Scientist: A phenylalanine sits among charged residues on a helix of our target, the ribonuclease P protein component from a Syntrophomonadaceae bacterium. The binder facing it is a nanobody, and both chains are numbered sequentially.

Target sequence: MLFQTIQKKKDFNFVYKKGRKQVGKLMVIYAVKNGLDNNRYGIIASKKVGNAVIRNRAKRRLRAFICRNEGVIKNGFDVIIIARANIITGPFKEIENEGLGLMKRVGL

Starting nanobody: QVQLQESGGGLVQPGGSLRLSCAASGSDFSDYHMGWYRQAPGKQRELVAAITITGSTGYADSVKGRFTISRDNAKNTVYLQMNSLKPEDTAVYYCTAEHYETGRRYWGQGTQVTVSS

The two are predicted to dock like this:
């Protein structure tokens, strides 16, 4: 397992309600401390991003971002990352630059 | 500031059970993730169990299936039910509270658990 995921609706709701939010061109990030020794991630791509194929591609790009950058991301957070439609067409380096910047601004 | 007081430690035989309690005071309990750490002589302090504000839990591999963490927000108390105790569970057990926003962590003074025949 590459990273743990947020499973329960109430944990998603806690992040939305109590977490810090940052909005970028490619994604939106929410994060809040979770009291555990590891991060848990929720990756979301709505129908606004595209059809099922496009949504799966968006999720894969976000998962790759998390996996490649876990070494510089602080632990102990529940993190929700919401894909925006622009994530599909840009180079992966643009996802990394924006994603790391947004993570720092939410406290990661 | 948050003050934490553990209780329920003691001497128990292998295979036995203990229930630790931790009473919190001085701040809004609902803003804190709670947890238990332990430290055996000569070893580093390690996480045993954690419970989030929403009730999600995490456990060290060495205690999964044997220990259960719970919280009672009305009583400002967190519990650690320890079953099927082994000699390697012998340690001082510390209650912790971590604020969800700031990450500020508070510690209790600890309670000794000794598992010995």
């Amino acid at each position: 397992m590459l990273f743990q995921t947020i499973q329960k609706k109430k944990d998603f709701n806690f992040v939305y309600k109590k977490g810090r939010k940052q909005v970028g061109k490619l994604m939106v990030i929410y994060a809040v401390k979770n009291g555990l020794d590891n991060n848990r991630y929720g990756i979301i791509a709505s129908k606004k991003v595209g059809n099922a194929v496009i949504r799966n591609r968006a999720k894969r790009r976000l998962r790759a971002f998390i996996c490649r950058n876990e070494g510089v991301i602080k632990n102990g957070f529940d993190v929700i990352i919401i894909a925006r439609a622009n994530i599909i067409t840009g180079p992966f380096k643009e996802i990394e630059n924006e994603g790391l910047g947004l993570m720092k601004r939410v406290g990661l | 500031q948050v003050q934490l007081q553990e209780s329920g430690g003691g001497l128990v035989q292998p295979g036995g059970s203990l229930r630790l309690s931790c009473a919190a005071s001085g701040s809004d309990f609902s803003d804190y993730h709670m947890g238990w750490y332990r430290q055996a002589p000569g070893k580093q302090r390690e996480l045993v169990a954690a419970i989030t504000i929403t009730g999600s839990t995490g456990y060290a591999d060495s205690v999964k299936g044997r220990f259960t963490i719970s919280r009672d927000n009305a009583k400002n108390t967190v519990y650690l039910q320890m079953n099927s105790l082994k000699p390697e569970d012998t340690a001082v057990y510390y209650c912790t509270a971590e604020h969800y926003e700031t990450g500020r962590r508070y510690w209790g003074q600890g309670t000794q658990v000794t598992v010995s025949s």

How do they meet?

Colleague: All the structures and binding changes here are computed, with no laboratory measurement. That phenylalanine is the target's F14, flanked by helical K10, D11 and K18. The site also takes in strand residue K33 and the loop from N34 to D37. The nanobody uses all three CDR loops, plus framework L47 against target D37.

Scientist: Take Y100->Q with G103->E, in the nanobody's CDR3. Y100 rests against target F14 and K18, and G103 grazes target K33. Is predicted binding preserved?

Colleague: No, it's greatly reduced, with no reliable pose, so we keep the starting design. Glutamine may be a poor substitute for a ring against F14, but the added glutamate could also be responsible.

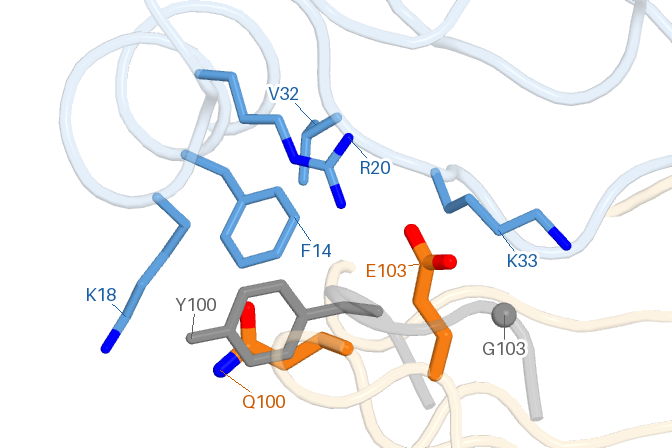
Y100->Q and G103->E near target F14, K18 and K33, with old side chains gray, new ones orange and target residues blue. Each close-up shows one of several predicted models, with close polar atoms joined by dashes; the description keeps to bonds found in a majority of the models.

Scientist: Can you tell me whether T52->E, I53->V and G103->F improve or worsen predicted binding? In CDR2, T52 lies against target L36 and I53 against target F14, while G103 skims K33.

Colleague: They worsen it severely, and the model can't place the nanobody with confidence. A charge beside hydrophobic L36 could be costly, as could a bulky ring replacing a flexible glycine.

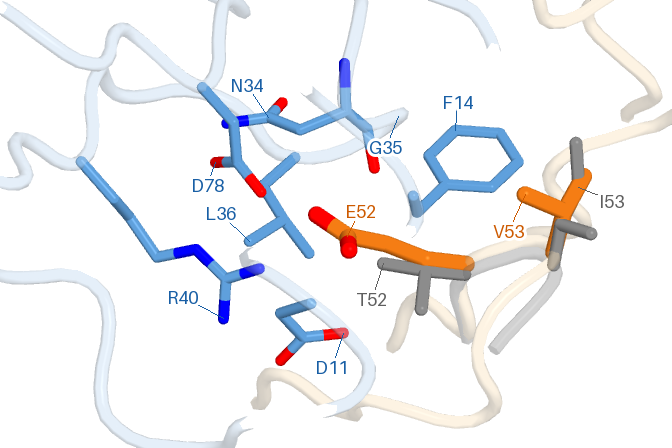
T52->E and I53->V, overlaid on the earlier pose, near target F14 and L36.

Scientist: In which direction do T54->D and S56->W push predicted binding? Both CDR2 residues hydrogen-bond to target D11. T54 also makes a backbone hydrogen bond to target K10 and contacts K10 and F14.

Colleague: Steeply downward, leaving no trustworthy pose. Both hydroxyls that could donate to D11 disappear, and the new aspartate probably repels it.

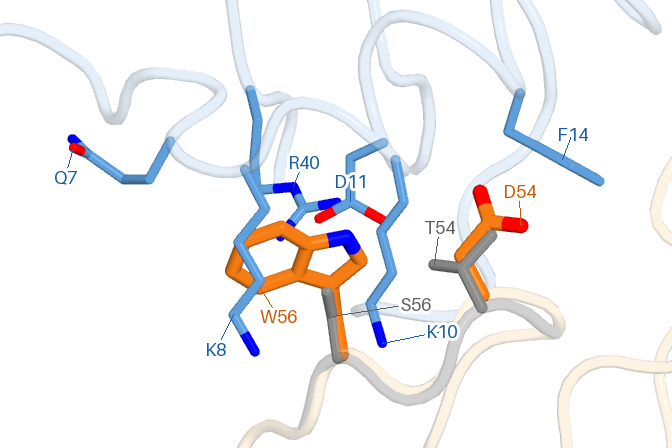
T54->D and S56->W, overlaid on the earlier pose, near target K10, D11 and F14.

Scientist: H33, in the nanobody's CDR1, hydrogen-bonds to the backbone of target K33 and lies along K33, N34 and G35. Is predicted binding preserved with H33->T, plus I53->F beside F14 and G103->D near K33?

Colleague: No, it falls a long way, and the pose becomes uncertain. Threonine may be too short to reach that backbone, though crowding at 53 or the aspartate at 103 could contribute.

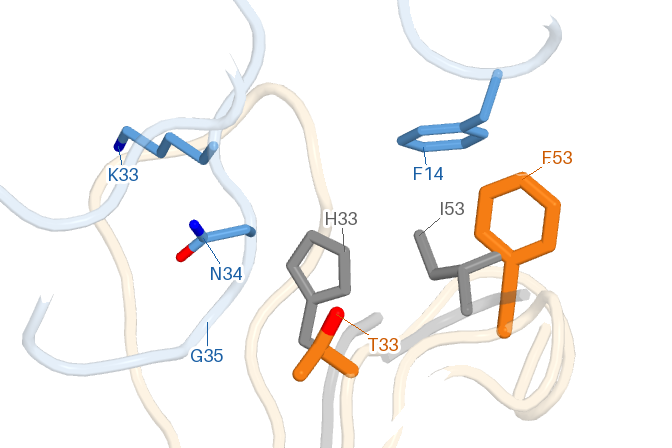
H33->T and I53->F near target F14, K33, N34 and G35.

Scientist: Do I53->V, E98->L and Y100->F improve or worsen predicted binding? I53 touches F14, Y100 touches F14 and K18, and E98 in CDR3 brushes target K33 and G35.

Colleague: They improve it, and this mutant becomes the best design so far. V53 and F100 keep their predecessors' partners, and L98 just brushes G35. Shedding a hydroxyl and a charge may make the surface easier to bury, but the contacts don't single out a cause.

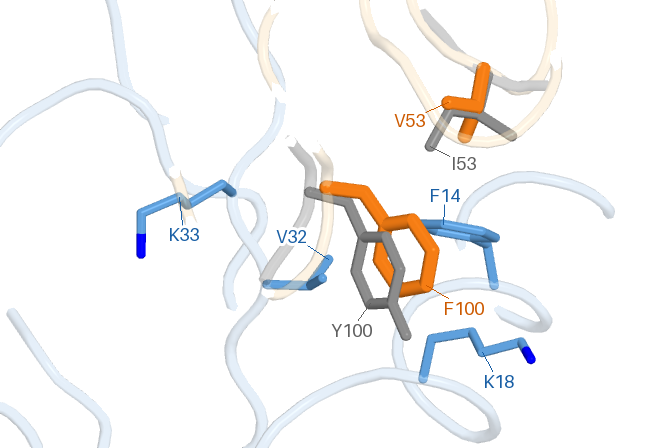
Y100->F and I53->V near target F14 and K18.

Scientist: From that design, which way do T54->S, L98->E and E101->D push predicted binding? Here T54 hydrogen-bonds to D11 and touches F14. L98 grazes G35, and E101 in CDR3 grazes K33.

Colleague: Far downward, with no dependable pose. Serine keeps the hydroxyl but lacks threonine's methyl, which may matter against F14. The starting design accommodates E98, so its return seems an incomplete explanation.

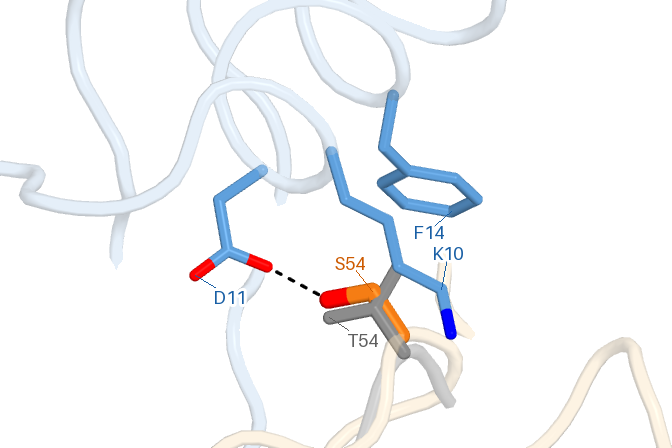
T54->S near target K10, D11 and F14.

Scientist: Is predicted binding preserved with H99->Y, F100->Q and E101->K? In CDR3, H99 and E101 only skim K33, while F100 leans on F14 and K18.

Colleague: No, it's much reduced, and no convincing pose emerges. Glutamine again removes the ring beside F14, and a new lysine may be unwelcome near the target's lysines.

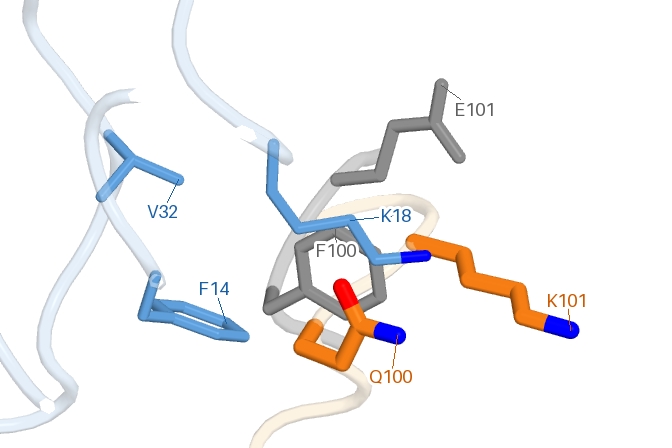
F100->Q and E101->K near target F14 and K18.

Scientist: Can you tell me whether D28->N with V53->I improves or worsens predicted binding? D28 in CDR1 has no consistent target contact, and V53 touches F14.

Colleague: It improves it. N28 still has no consistent partner, and I53 touches F14. Isoleucine's extra carbon may fit the ring more snugly, though removing the charge at 28 could help indirectly. The best design so far now carries N28, L98 and F100, with I53 restored.

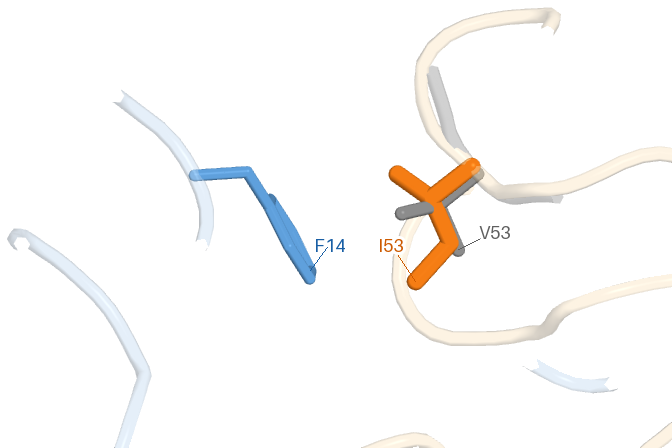
V53->I beside target F14.

Scientist: In which direction do T57->N, G58->E and F100->L push predicted binding? The two CDR2 residues lightly touch L36, and F100 sits against F14 and K18.

Colleague: Sharply downward, without a reliable pose. Leucine is hydrophobic but lacks a flat ring, which may matter here. Equally, there may be no room for glutamate at 58.

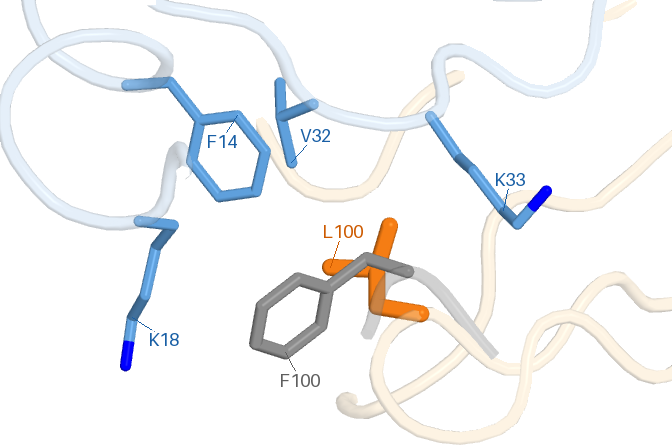
F100->L near target F14 and K18.

Scientist: Is predicted binding preserved with T54->V, T57->N and F100->M? In the best design so far, T54 contacts K10, D11 and F14. T57 grazes L36, and F100 meets F14 and K18.

Colleague: No, it drops heavily, and the placement is uncertain. Valine has threonine's shape but can't hydrogen-bond to D11 through its side chain. That is a plausible cost, although the other two substitutions confound it.

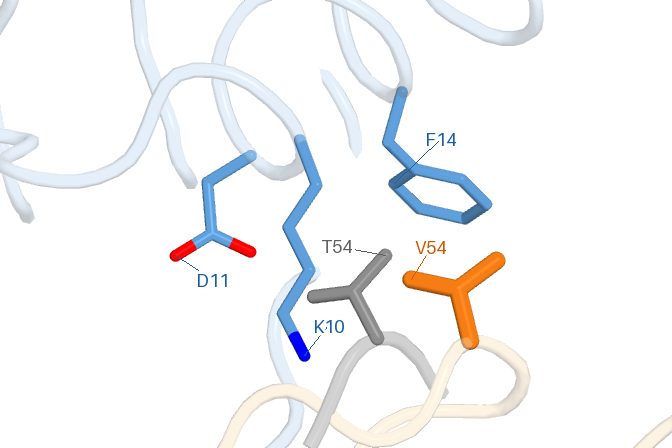
T54->V near target K10, D11 and F14.

Scientist: Do T52->Y and T54->K improve or worsen predicted binding? T52 rests on L36, and T54 hydrogen-bonds to K10 and D11 beside F14.

Colleague: They worsen it greatly, leaving no credible pose. Lysine could in principle pair with D11, but it also brings positive charge toward K10. Both replacements may simply be too large for this part of CDR2.

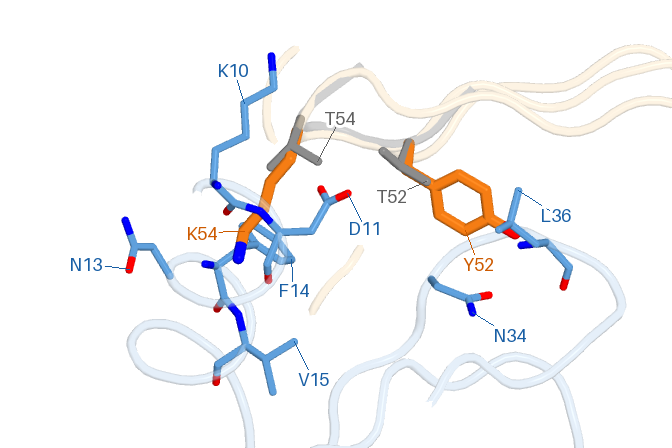
T52->Y and T54->K, overlaid on the earlier pose, near target K10, D11, F14 and L36.

Scientist: Which way do A50->I, L98->I and G103->L push predicted binding? A50 in CDR2 skims G35 and L36, L98 skims G35, and G103 skims K33.

Colleague: A long way downward, and the model finds no firm placement. Such light contacts explain little. Added bulk at 50 or 103 might crowd the target or reshape the nanobody's loops.

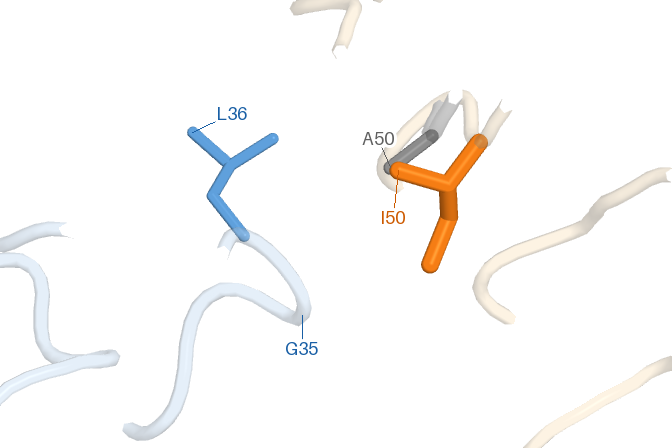
A50->I near target G35 and L36.

Scientist: Is predicted binding preserved with H33->F and T54->S? H33 hydrogen-bonds to the K33 backbone, and T54 meets K10, D11 and F14.

Colleague: No, it's strongly reduced, with no dependable pose. Phenylalanine keeps a ring but has no nitrogen for that hydrogen bond, and serine again drops the methyl. Either loss could matter.

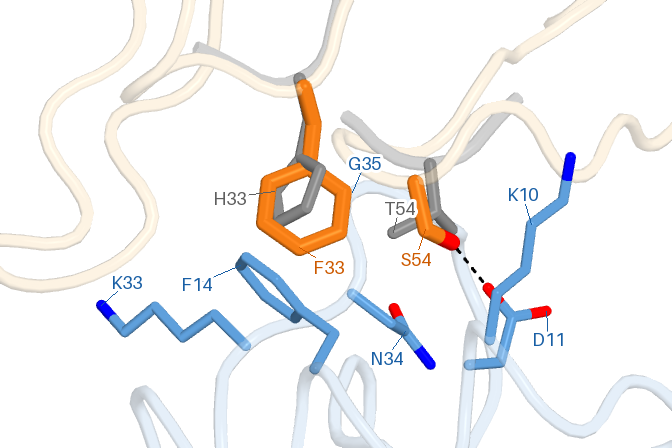
H33->F and T54->S near target K10, D11, F14 and K33 to G35.

Scientist: Can you tell me whether H33->K, G58->R and F100->Y improve or worsen predicted binding? H33 lies along K33 to G35, G58 brushes L36, and F100 touches F14 and K18.

Colleague: They worsen it considerably, and the pose is unresolved. Tyrosine fits at 100 in the starting design, so suspicion falls more on the two long, positive side chains approaching a lysine-rich site.

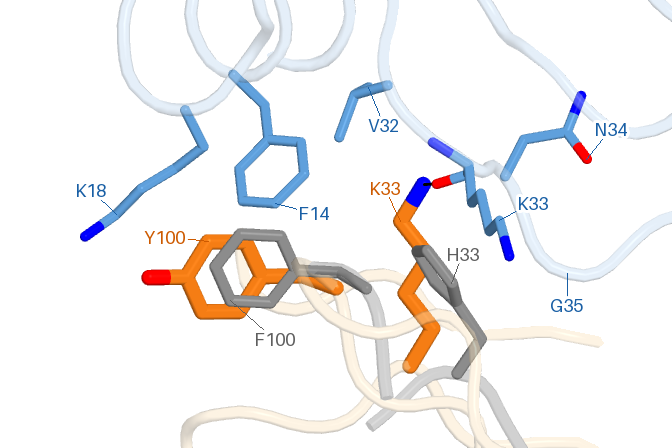
H33->K and F100->Y near target F14, K18 and K33 to G35.

Scientist: In which direction do A50->S and I53->V push predicted binding? A50 lightly touches G35 and L36, and I53 lies against F14.

Colleague: Downward, so the best design so far stands. S50 gains a hydrogen bond to the backbone of G35, and V53 still touches F14. The new bond may not repay the cost of burying a hydroxyl, or valine may cover the ring less well.

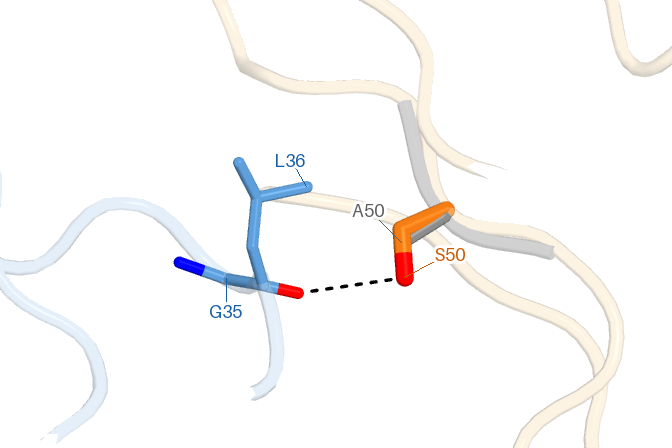
A50->S near target G35 and L36.

Scientist: Is predicted binding preserved with T52->L, T57->Y and F100->D? T52 rests on L36, T57 grazes it, and F100 contacts F14 and K18.

Colleague: No, it's greatly reduced, although a pose remains. L52 keeps L36, while Y57 has no consistent contact. D100 touches F14, and both D100 and E101 form salt bridges with K18. H33 gains contact with F14 but stops resting against K33. The interface seems to shift, and the salt bridges may not make up for that or for the missing ring.

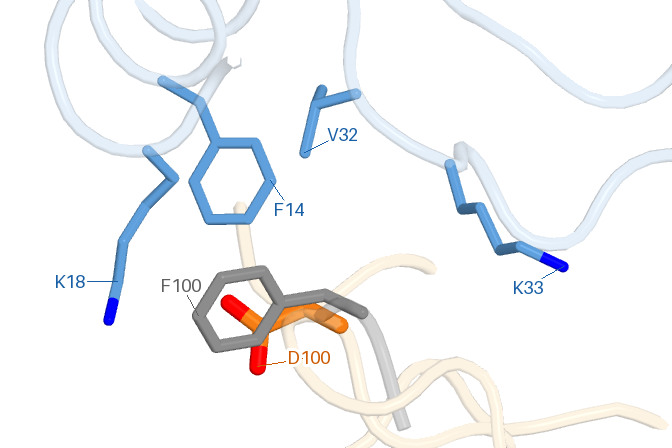
F100->D near target F14, K18 and K33.

Scientist: So which design is best overall, and what does this target want?

Colleague: The one carrying D28->N, E98->L and Y100->F. It is predicted to bind far better than the start, with a moderately confident interface.

Final nanobody: QVQLQESGGGLVQPGGSLRLSCAASGSNFSDYHMGWYRQAPGKQRELVAAITITGSTGYADSVKGRFTISRDNAKNTVYLQMNSLKPEDTAVYYCTALHFETGRRYWGQGTQVTVSS

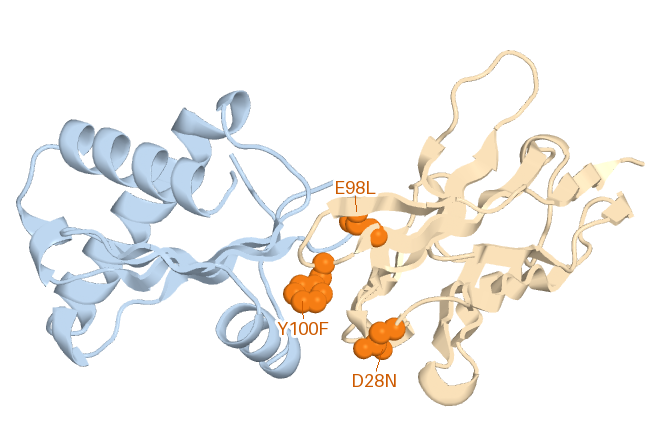
The final complex, with the target pale blue, the nanobody pale orange and side chains differing from the start as orange spheres.

Colleague: The predictions favor surrounding target F14 with isoleucine at 53, threonine at 54 and an aromatic ring at 100, where phenylalanine also meets K18. They favor small hydroxyl side chains at 54 and 56 for target D11, and histidine at 33 for the backbone of target K33. Nanobody T52 and L47 complete the interface against target L36 and D37.

Every mutant replacing H33, T52, T54 or G103, or removing the ring at 100, is predicted to fare far worse. Those substitutions always come with others, so each individual preference is an inference. The predictions argue against adding bulk or charge along CDR2, and against giving up close packing around F14 for the sake of a salt bridge.